Designing a nanobody against a Jannaschia DUF4387 protein

The target is a DUF4387 domain-containing protein from the bacterium Jannaschia, and the sequence used may be just one domain of it.

Target sequence: MSELGQIVERIRSKNAGPFWITIDIFCNADGYERVVVIPTEVFAERLRASGLKRFDLPELNVVKISLPRPQIQGSARDRDMHGAALANVLTGMPVL

The starting binder, a 121-residue nanobody: QVQLVETGGGLVQPGGSLRLSCAASGFTISKKVMGWARQVPGKGLEWVSYIKPSGTTGYQDSVKGRFTISRDNAKSTVYLQMNSLKPEDTAVYYCATSDLGPGFPAGMDSWGQGTQVTVSS

Backbone model:
């Protein structure tokens, strides 16, 4: 069993304007073949997110994930959910 | 860094026209997917139009034939020509771009502050 961070080249996450958080999973060709078959709901459960959108970019060996920012602006939860921290959550995700 | 600034919004009567501009800085617009989305009152964010580096365009069905996206690479500006405007087009319009690939609007990484368009008698 491997962690996602051991399979991929890097994971980048950030706040994307007022509506979204975006996460880019950069792979080499072998890593991409392992990541692209992971069901979208596995990412959603790991991130504890609803409304997640997924984009597979095979020309770049990237899986891109976007999720809505929390509805309650300025809450303690919104302040604690920094976009960059979500890359770390995915980095430790187990992959078969 | 990357900046997007929308202008050209305003109040217009039904059937009228507006042209929105999105001035971009910090990147080369011809190398990125550029697009427009709108926040409609009482509804969520919805996509409007995009233009790919190839020049390929896409439009939401409700705006096809009325709206035209274009770009001027020399001016680093993307446009949305809006004709035959209807009250349902009332929204805050945002310009957006993505670092990697298409994914509009959920996949867009950089967004402007928006410009208000109001279509009312």

The target's site is mostly strands, with an adjoining loop and a little helix. It includes charged residues (Arg12, Lys14, Asp24, Lys53, Lys64) and hydrophobic ones (Phe19, Trp20, Phe55, Leu57). The nanobody meets it with its CDR3 loop and part of its framework. Numbering runs sequentially along each chain, not by an antibody scheme.

Each round makes substitutions in the best nanobody so far, called the reference. However plausible they look, all structures and binding effects here are computed, not measured.

1. What happens with aspartate in place of Ser98, asparagine in place of Gly103 and leucine in place of Gly107? In this CDR3 stretch, Ser98 grazes the target's Lys64, Gly103 grazes its Phe55, and Gly107 makes a backbone hydrogen bond to Lys64. Prediction: The variant is less likely to bind, by the model, and has no dependable pose. Leucine may crowd a backbone that lies close to the target, though any of the three could be responsible.

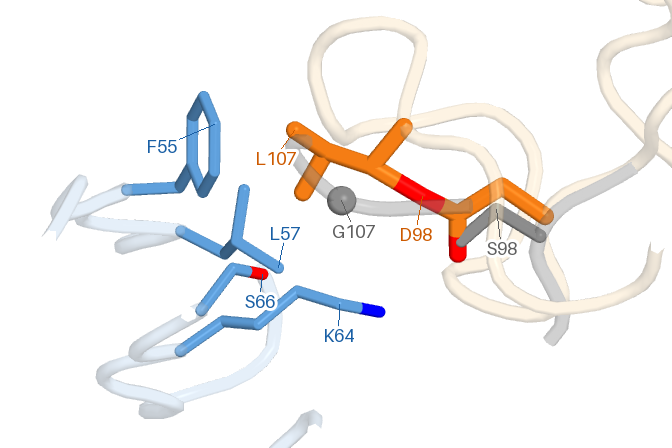
Leu107 and Asp98 overlaid on the reference pose near target Phe55, Leu57, Lys64 and Ser66, with old side chains gray, new ones orange and target residues blue. Dashes in these pictures mark polar contacts in a single prediction; some don't hold up in repeat predictions, and the text doesn't count them.

2. How about leucine in place of Pro102 and alanine in place of Asp109? Pro102 brushes the target's Phe55 and Leu57. Asp109 forms a salt bridge with its Lys64, hydrogen-bonds to Thr22 and rests against Lys14, close to the like-charged Asp24. Prediction: Binding becomes less likely, and the model finds no convincing placement. Alanine cannot supply aspartate's polar bonds, a plausible cost.

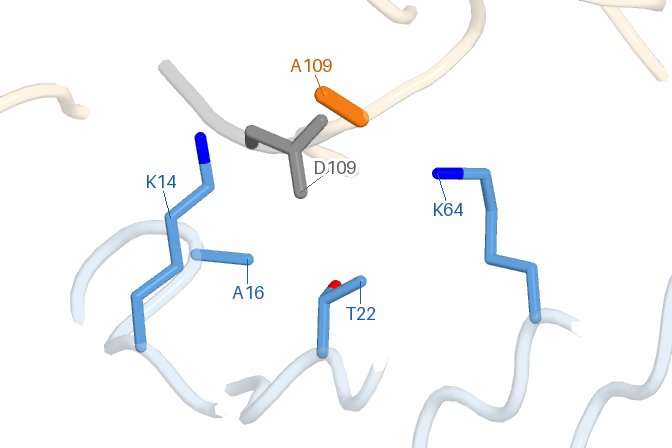
Alanine in place of Asp109, with target Lys14, Ala16, Thr22 and Lys64.

3. What comes of leucine in place of Met34, in CDR1, and aspartate in place of Ser54, in CDR2? Neither original residue touches the target consistently. Prediction: The variant is about as likely to bind, by the model, so the reference stays. The new residues also make no steady contact, and the nanobody's Asp99 loses its salt bridge to target Lys14 at no evident cost.

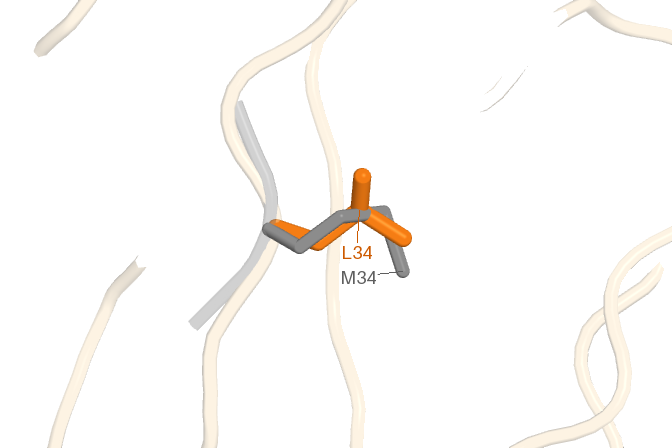
Leucine in place of Met34, with no target residue near enough to draw.

4. What about threonine in place of Pro102 and tyrosine in place of Gly107? The proline lightly touches the target's Phe55 and Leu57, while the glycine's backbone bonds to Lys64. Prediction: The model rates this pair less likely to bind and cannot place it reliably. Position 107 may lack room for a ring, although threonine could contribute.

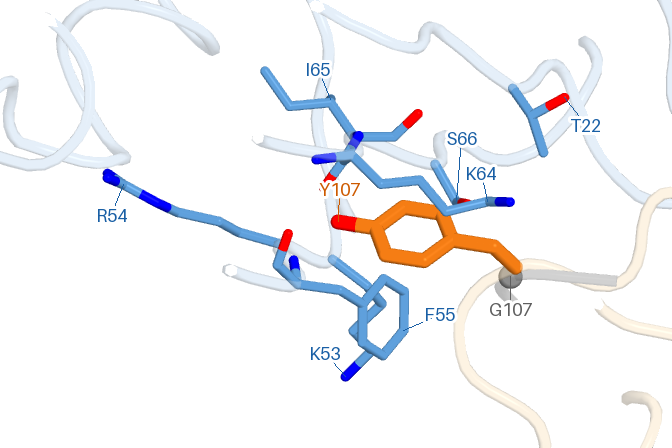
Tyr107 overlaid on the reference pose near target Lys53, Phe55, Lys64 and Ser66.

5. What follows from arginine in place of Leu100 and tyrosine in place of Gly103? Leu100, in CDR3, lies against the target's Asp24, Phe26, Leu60 and Val62, and Gly103 skims Phe55. Prediction: This design is less likely to bind, by the model, with no trustworthy pose. Arginine would add positive charge near the target's Arg12, which may be unwelcome, but tyrosine's effect cannot be separated out.

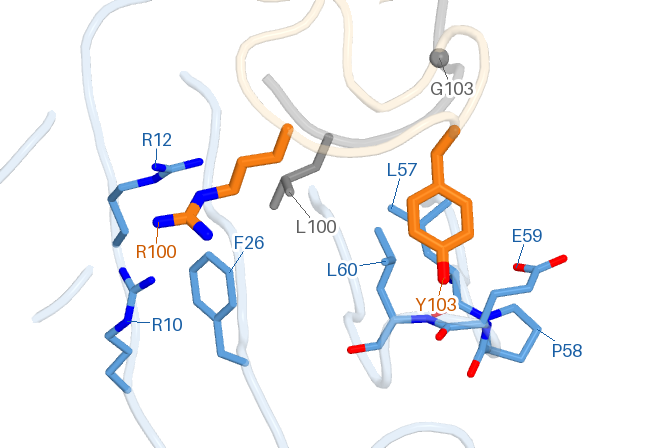
Arg100 and Tyr103 overlaid on the reference pose near target Arg12, Phe26, Leu57 and Leu60.

6. How does the nanobody fare with histidine in place of Leu100, serine in place of Ala106 and arginine in place of Asp109? Leu100 covers the patch around target Phe26, and Asp109 pairs with Lys64. Ala106 nestles against the target's Trp20, Lys53 and Phe55, its backbone bonded to Ser66. Prediction: The modelled chance of binding falls, and the pose is uncertain. Reversing the charge at 109, beside two target lysines, is a natural suspect.

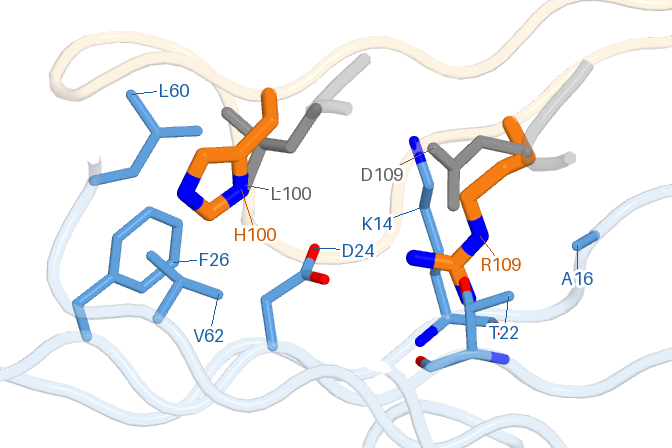
Arg109 and His100 overlaid on the reference pose near target Lys14, Asp24 and Phe26.

7. And asparagine in place of Asp99, leucine in place of Pro105 and proline in place of Asp109? Asp99 forms salt bridges with the target's Arg12 and Lys14, Pro105 just reaches Trp20, and Asp109 bonds to Thr22 and Lys64. Prediction: Binding is less likely, by the model, which settles on no clear pose. Removing both acids probably leaves the target's positive charges without partners.

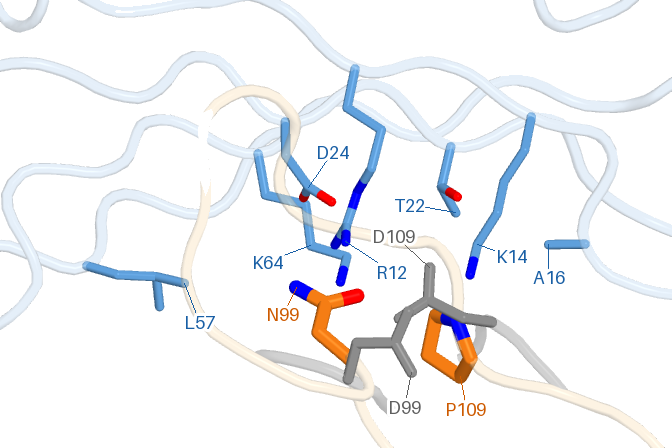
Pro109 and Asn99 overlaid on the reference pose near target Arg12, Lys14 and Lys64.

8. What happens with asparagine in place of Leu100 and tryptophan in place of Ser110? Leu100 sits against the target's Asp24 and hydrophobic neighbors, while Ser110, late in CDR3, has no lasting contact. Prediction: The variant is far more likely to bind, by the model, and becomes the reference. Asn100 hydrogen-bonds to target Asp24 and Lys64 and touches Leu57, while Trp110 lies against Lys14. The nanobody's Asp109 gains a salt bridge to Arg12 and a backbone bond to Lys14, though Asp99 loses its Lys14 bridge and nears Asp24. An amide may suit the charged residues better than leucine, and tryptophan may shield the lysine's hydrocarbon stem; their shares are unknown.

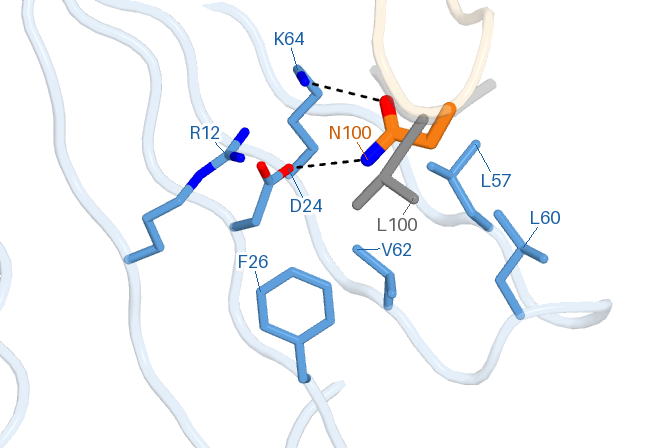
Asparagine in place of Leu100, with target Arg12, Asp24, Leu57 and Lys64.

9. What about arginine in place of Gly107 and isoleucine in place of Met108? Gly107 now grazes the target's Phe55 and Lys64, and Met108 grazes Ala16 and Thr22. Prediction: The model makes binding far less likely and offers no credible pose. As with leucine and tyrosine, bulk at 107 may be the problem, here with a positive charge beside Lys64 too.

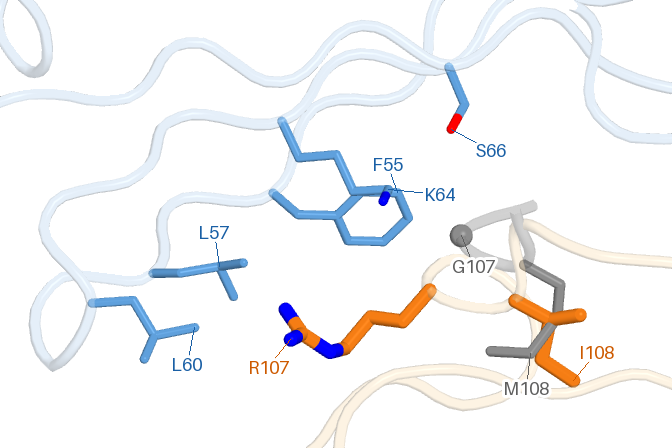
Arg107 and Ile108 overlaid on the reference pose near target Phe55, Leu57 and Lys64.

10. What comes of glycine in place of Asp99 and aspartate in place of Ala106? Asp99 pairs with the target's Arg12, while Ala106 contacts Trp20 and Lys53 and bonds to Ser66. Prediction: This pair is far less likely to bind, by the model, and its placement is unresolved. Losing a salt bridge and pressing a charge against an aromatic ring could both hurt.

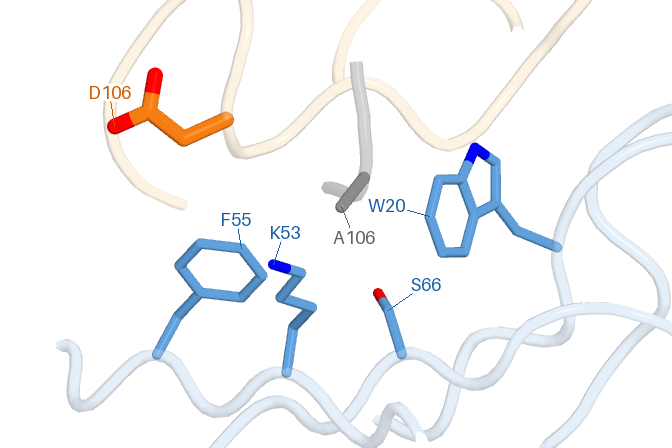
Asp106 overlaid on the reference pose near target Trp20, Lys53, Phe55 and Ser66.

11. How about glutamate in place of Ala106 and serine in place of Trp110? Ala106 sits by the target's Trp20 and Lys53, and Trp110 covers Lys14. Prediction: Modelled binding is much less likely. Glu106 keeps alanine's contacts and adds Phe55, and Ser110 hydrogen-bonds to Lys14, but the nanobody's Asp109 loses its bridge to Arg12. Tryptophan may help support that bridge, though glutamate could share the blame.

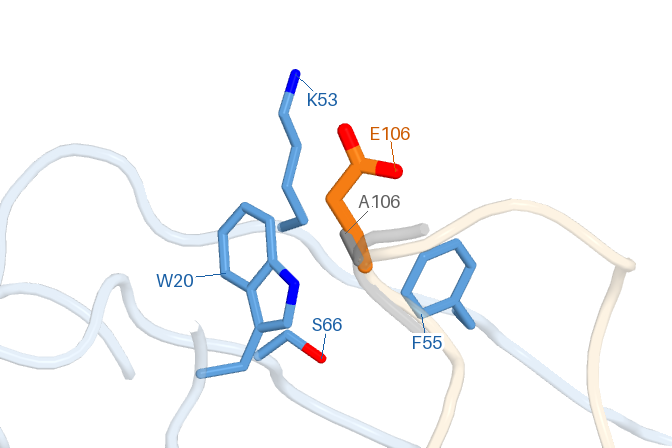
Glutamate in place of Ala106, with target Trp20, Lys53, Phe55 and Ser66.

12. What follows from glycine in place of Pro102, arginine in place of Gly107 and proline in place of Asp109? Pro102 rests on the target's Phe55 and Lys64, which Gly107 brushes. Asp109 bonds to Arg12, Lys14, Thr22 and Lys64. Prediction: The variant is far less likely to bind, by the model, and lacks a reliable pose. Proline has neither aspartate's charge nor its backbone NH, so that network probably unravels, whatever the other substitutions add.

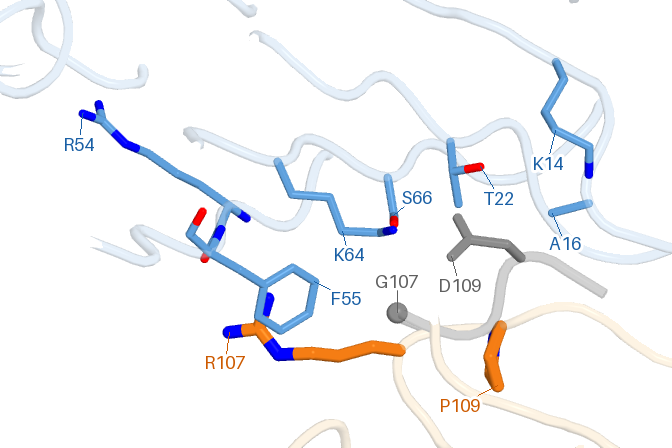
Pro109 and Arg107 overlaid on the reference pose near target Lys14, Thr22, Phe55 and Lys64.

13. What about valine in place of Pro102 and glutamate in place of Phe104? Pro102 leans on the target's Phe55 and Lys64, while Phe104, also in CDR3, makes no steady contact. Prediction: Binding is more likely, by the model, and this becomes the reference. Val102 meets target Phe55 and Leu57, Glu104 and Ala106 reach Phe55, and Pro105 gains a backbone bond to Trp20. The loop seems to settle more closely around Phe55, through either substitution or both.

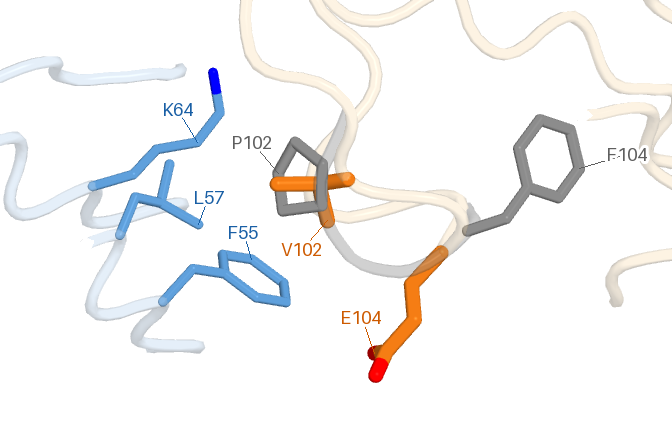
Valine in place of Pro102 and glutamate in place of Phe104, with target Phe55, Leu57 and Lys64.

14. What happens with aspartate in place of Ser54, arginine in place of Gly58 and valine in place of Gly103? The first two are in CDR2, the third is in CDR3, and none touches the target steadily. Prediction: The model finds this trio more likely to bind, and it is carried forward as the reference. The new residues make no steady contact either, so contacts do not explain the gain.

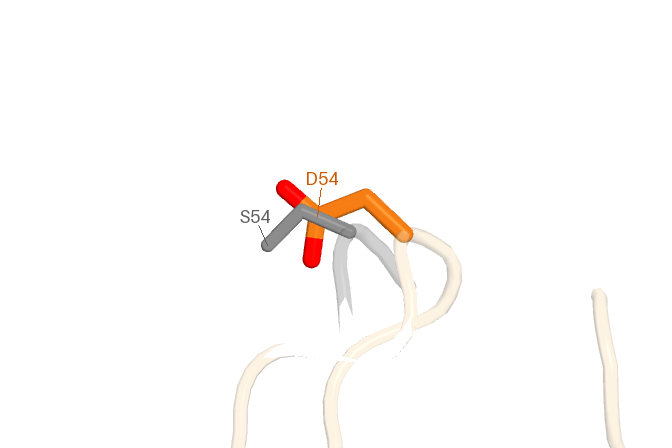
Aspartate in place of Ser54, with no target residue near enough to draw.

15. How does the nanobody fare with glutamate in place of Asp99 and glutamine in place of Trp110? Asp99 pairs with the target's Arg12, and Trp110 lies along Lys14. Prediction: It is less likely to bind, by the model. Glu99 bridges both Arg12 and Lys14, but Gln110 only skims Lys14, and the nanobody's Asp109 loses Arg12. That echoes round 11 and suggests an added salt bridge cannot make up for the tryptophan.

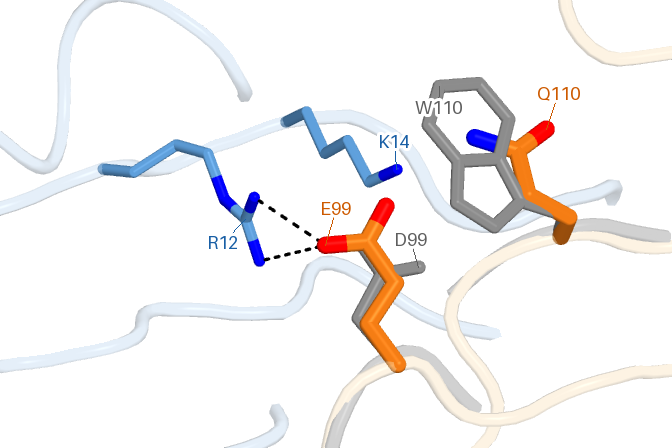
Glutamate in place of Asp99 and glutamine in place of Trp110, with target Arg12 and Lys14.

16. What about restoring leucine in place of Asn100, phenylalanine in place of Glu104 and serine in place of Trp110? Asn100 bonds to the target's Asp24 and Lys64, Glu104 touches Phe55, and Trp110 covers Lys14. Prediction: The modelled likelihood of binding drops sharply. Leu100 contacts Asp24, Leu57 and Leu60 without hydrogen bonds, Phe104 keeps Phe55, and Ser110 hardly reaches Lys14. The nanobody's Asp109 loses its bonds to Arg12 and Thr22, so a weakened polar network is the likely cause.

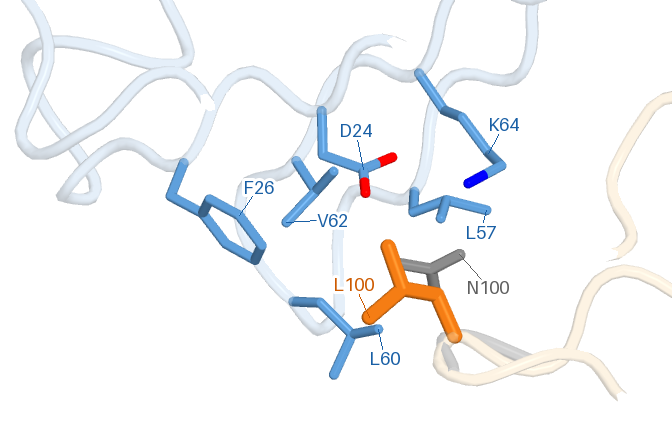
Leucine in place of Asn100, with target Asp24, Leu57, Leu60 and Lys64.

17. What comes of threonine in place of Glu104 and asparagine in place of Asp109? Glu104 rests on the target's Phe55, and Asp109 bridges Arg12 and Lys64 while bonding to Lys14 and Thr22. Prediction: The variant is far less likely to bind, by the model, with no dependable pose. Asparagine keeps aspartate's shape without its charge, hinting that the charge matters, though threonine may also cost something.

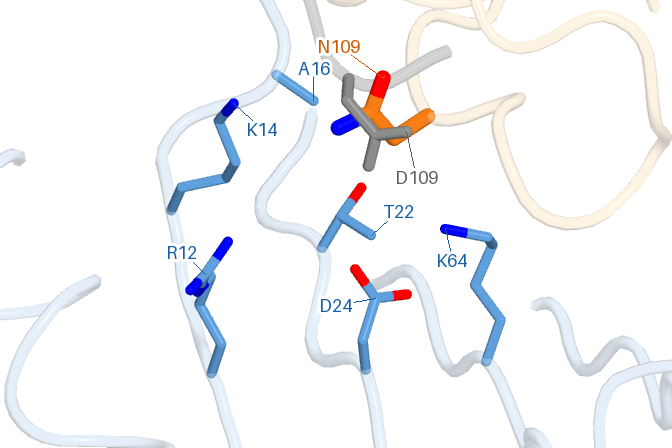
Asparagine in place of Asp109, with target Arg12, Lys14, Thr22 and Lys64.

The best design is the reference from round 14, carrying Asp54, Arg58, Asn100, Val102, Val103, Glu104 and Trp110. By the model, it is far more likely to bind than the start, and its interface is confidently predicted.

Final sequence: QVQLVETGGGLVQPGGSLRLSCAASGFTISKKVMGWARQVPGKGLEWVSYIKPDGTTRYQDSVKGRFTISRDNAKSTVYLQMNSLKPEDTAVYYCATSDNGVVEPAGMDWWGQGTQVTVSS

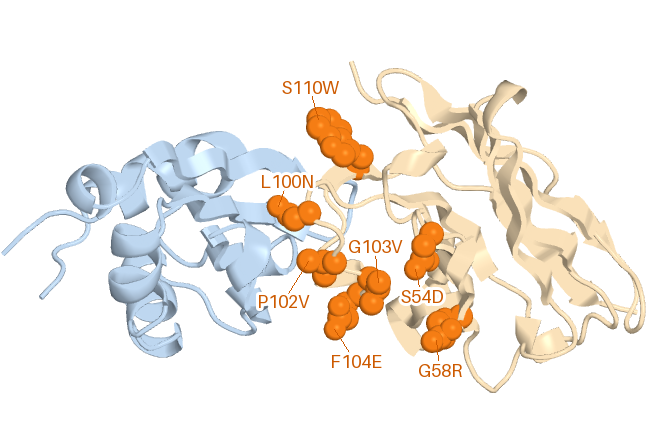
The final complex, with the target pale blue, the nanobody pale orange and side chains that differ from the start as orange spheres.

So what does this target want? The predictions favor acids at nanobody positions 99 and 109, facing the target's Arg12 and, for Asp109, Lys64. Beside them, they favor a neutral hydrogen-bonding asparagine at 100, linking target Asp24 and Lys64, and a broad tryptophan at 110 over Lys14. Val102, Glu104 and a small Ala106 gather around target Phe55. The framework's Gln39, Leu45, Tyr94 and Trp111, never varied, cover target Phe19.

The predictions disfavor removing the charge at 99 or 109, bulk at 107, polar replacements at 106 and smaller side chains at 110. Every substitution came with others, so these are patterns across combinations, with no single effect isolated.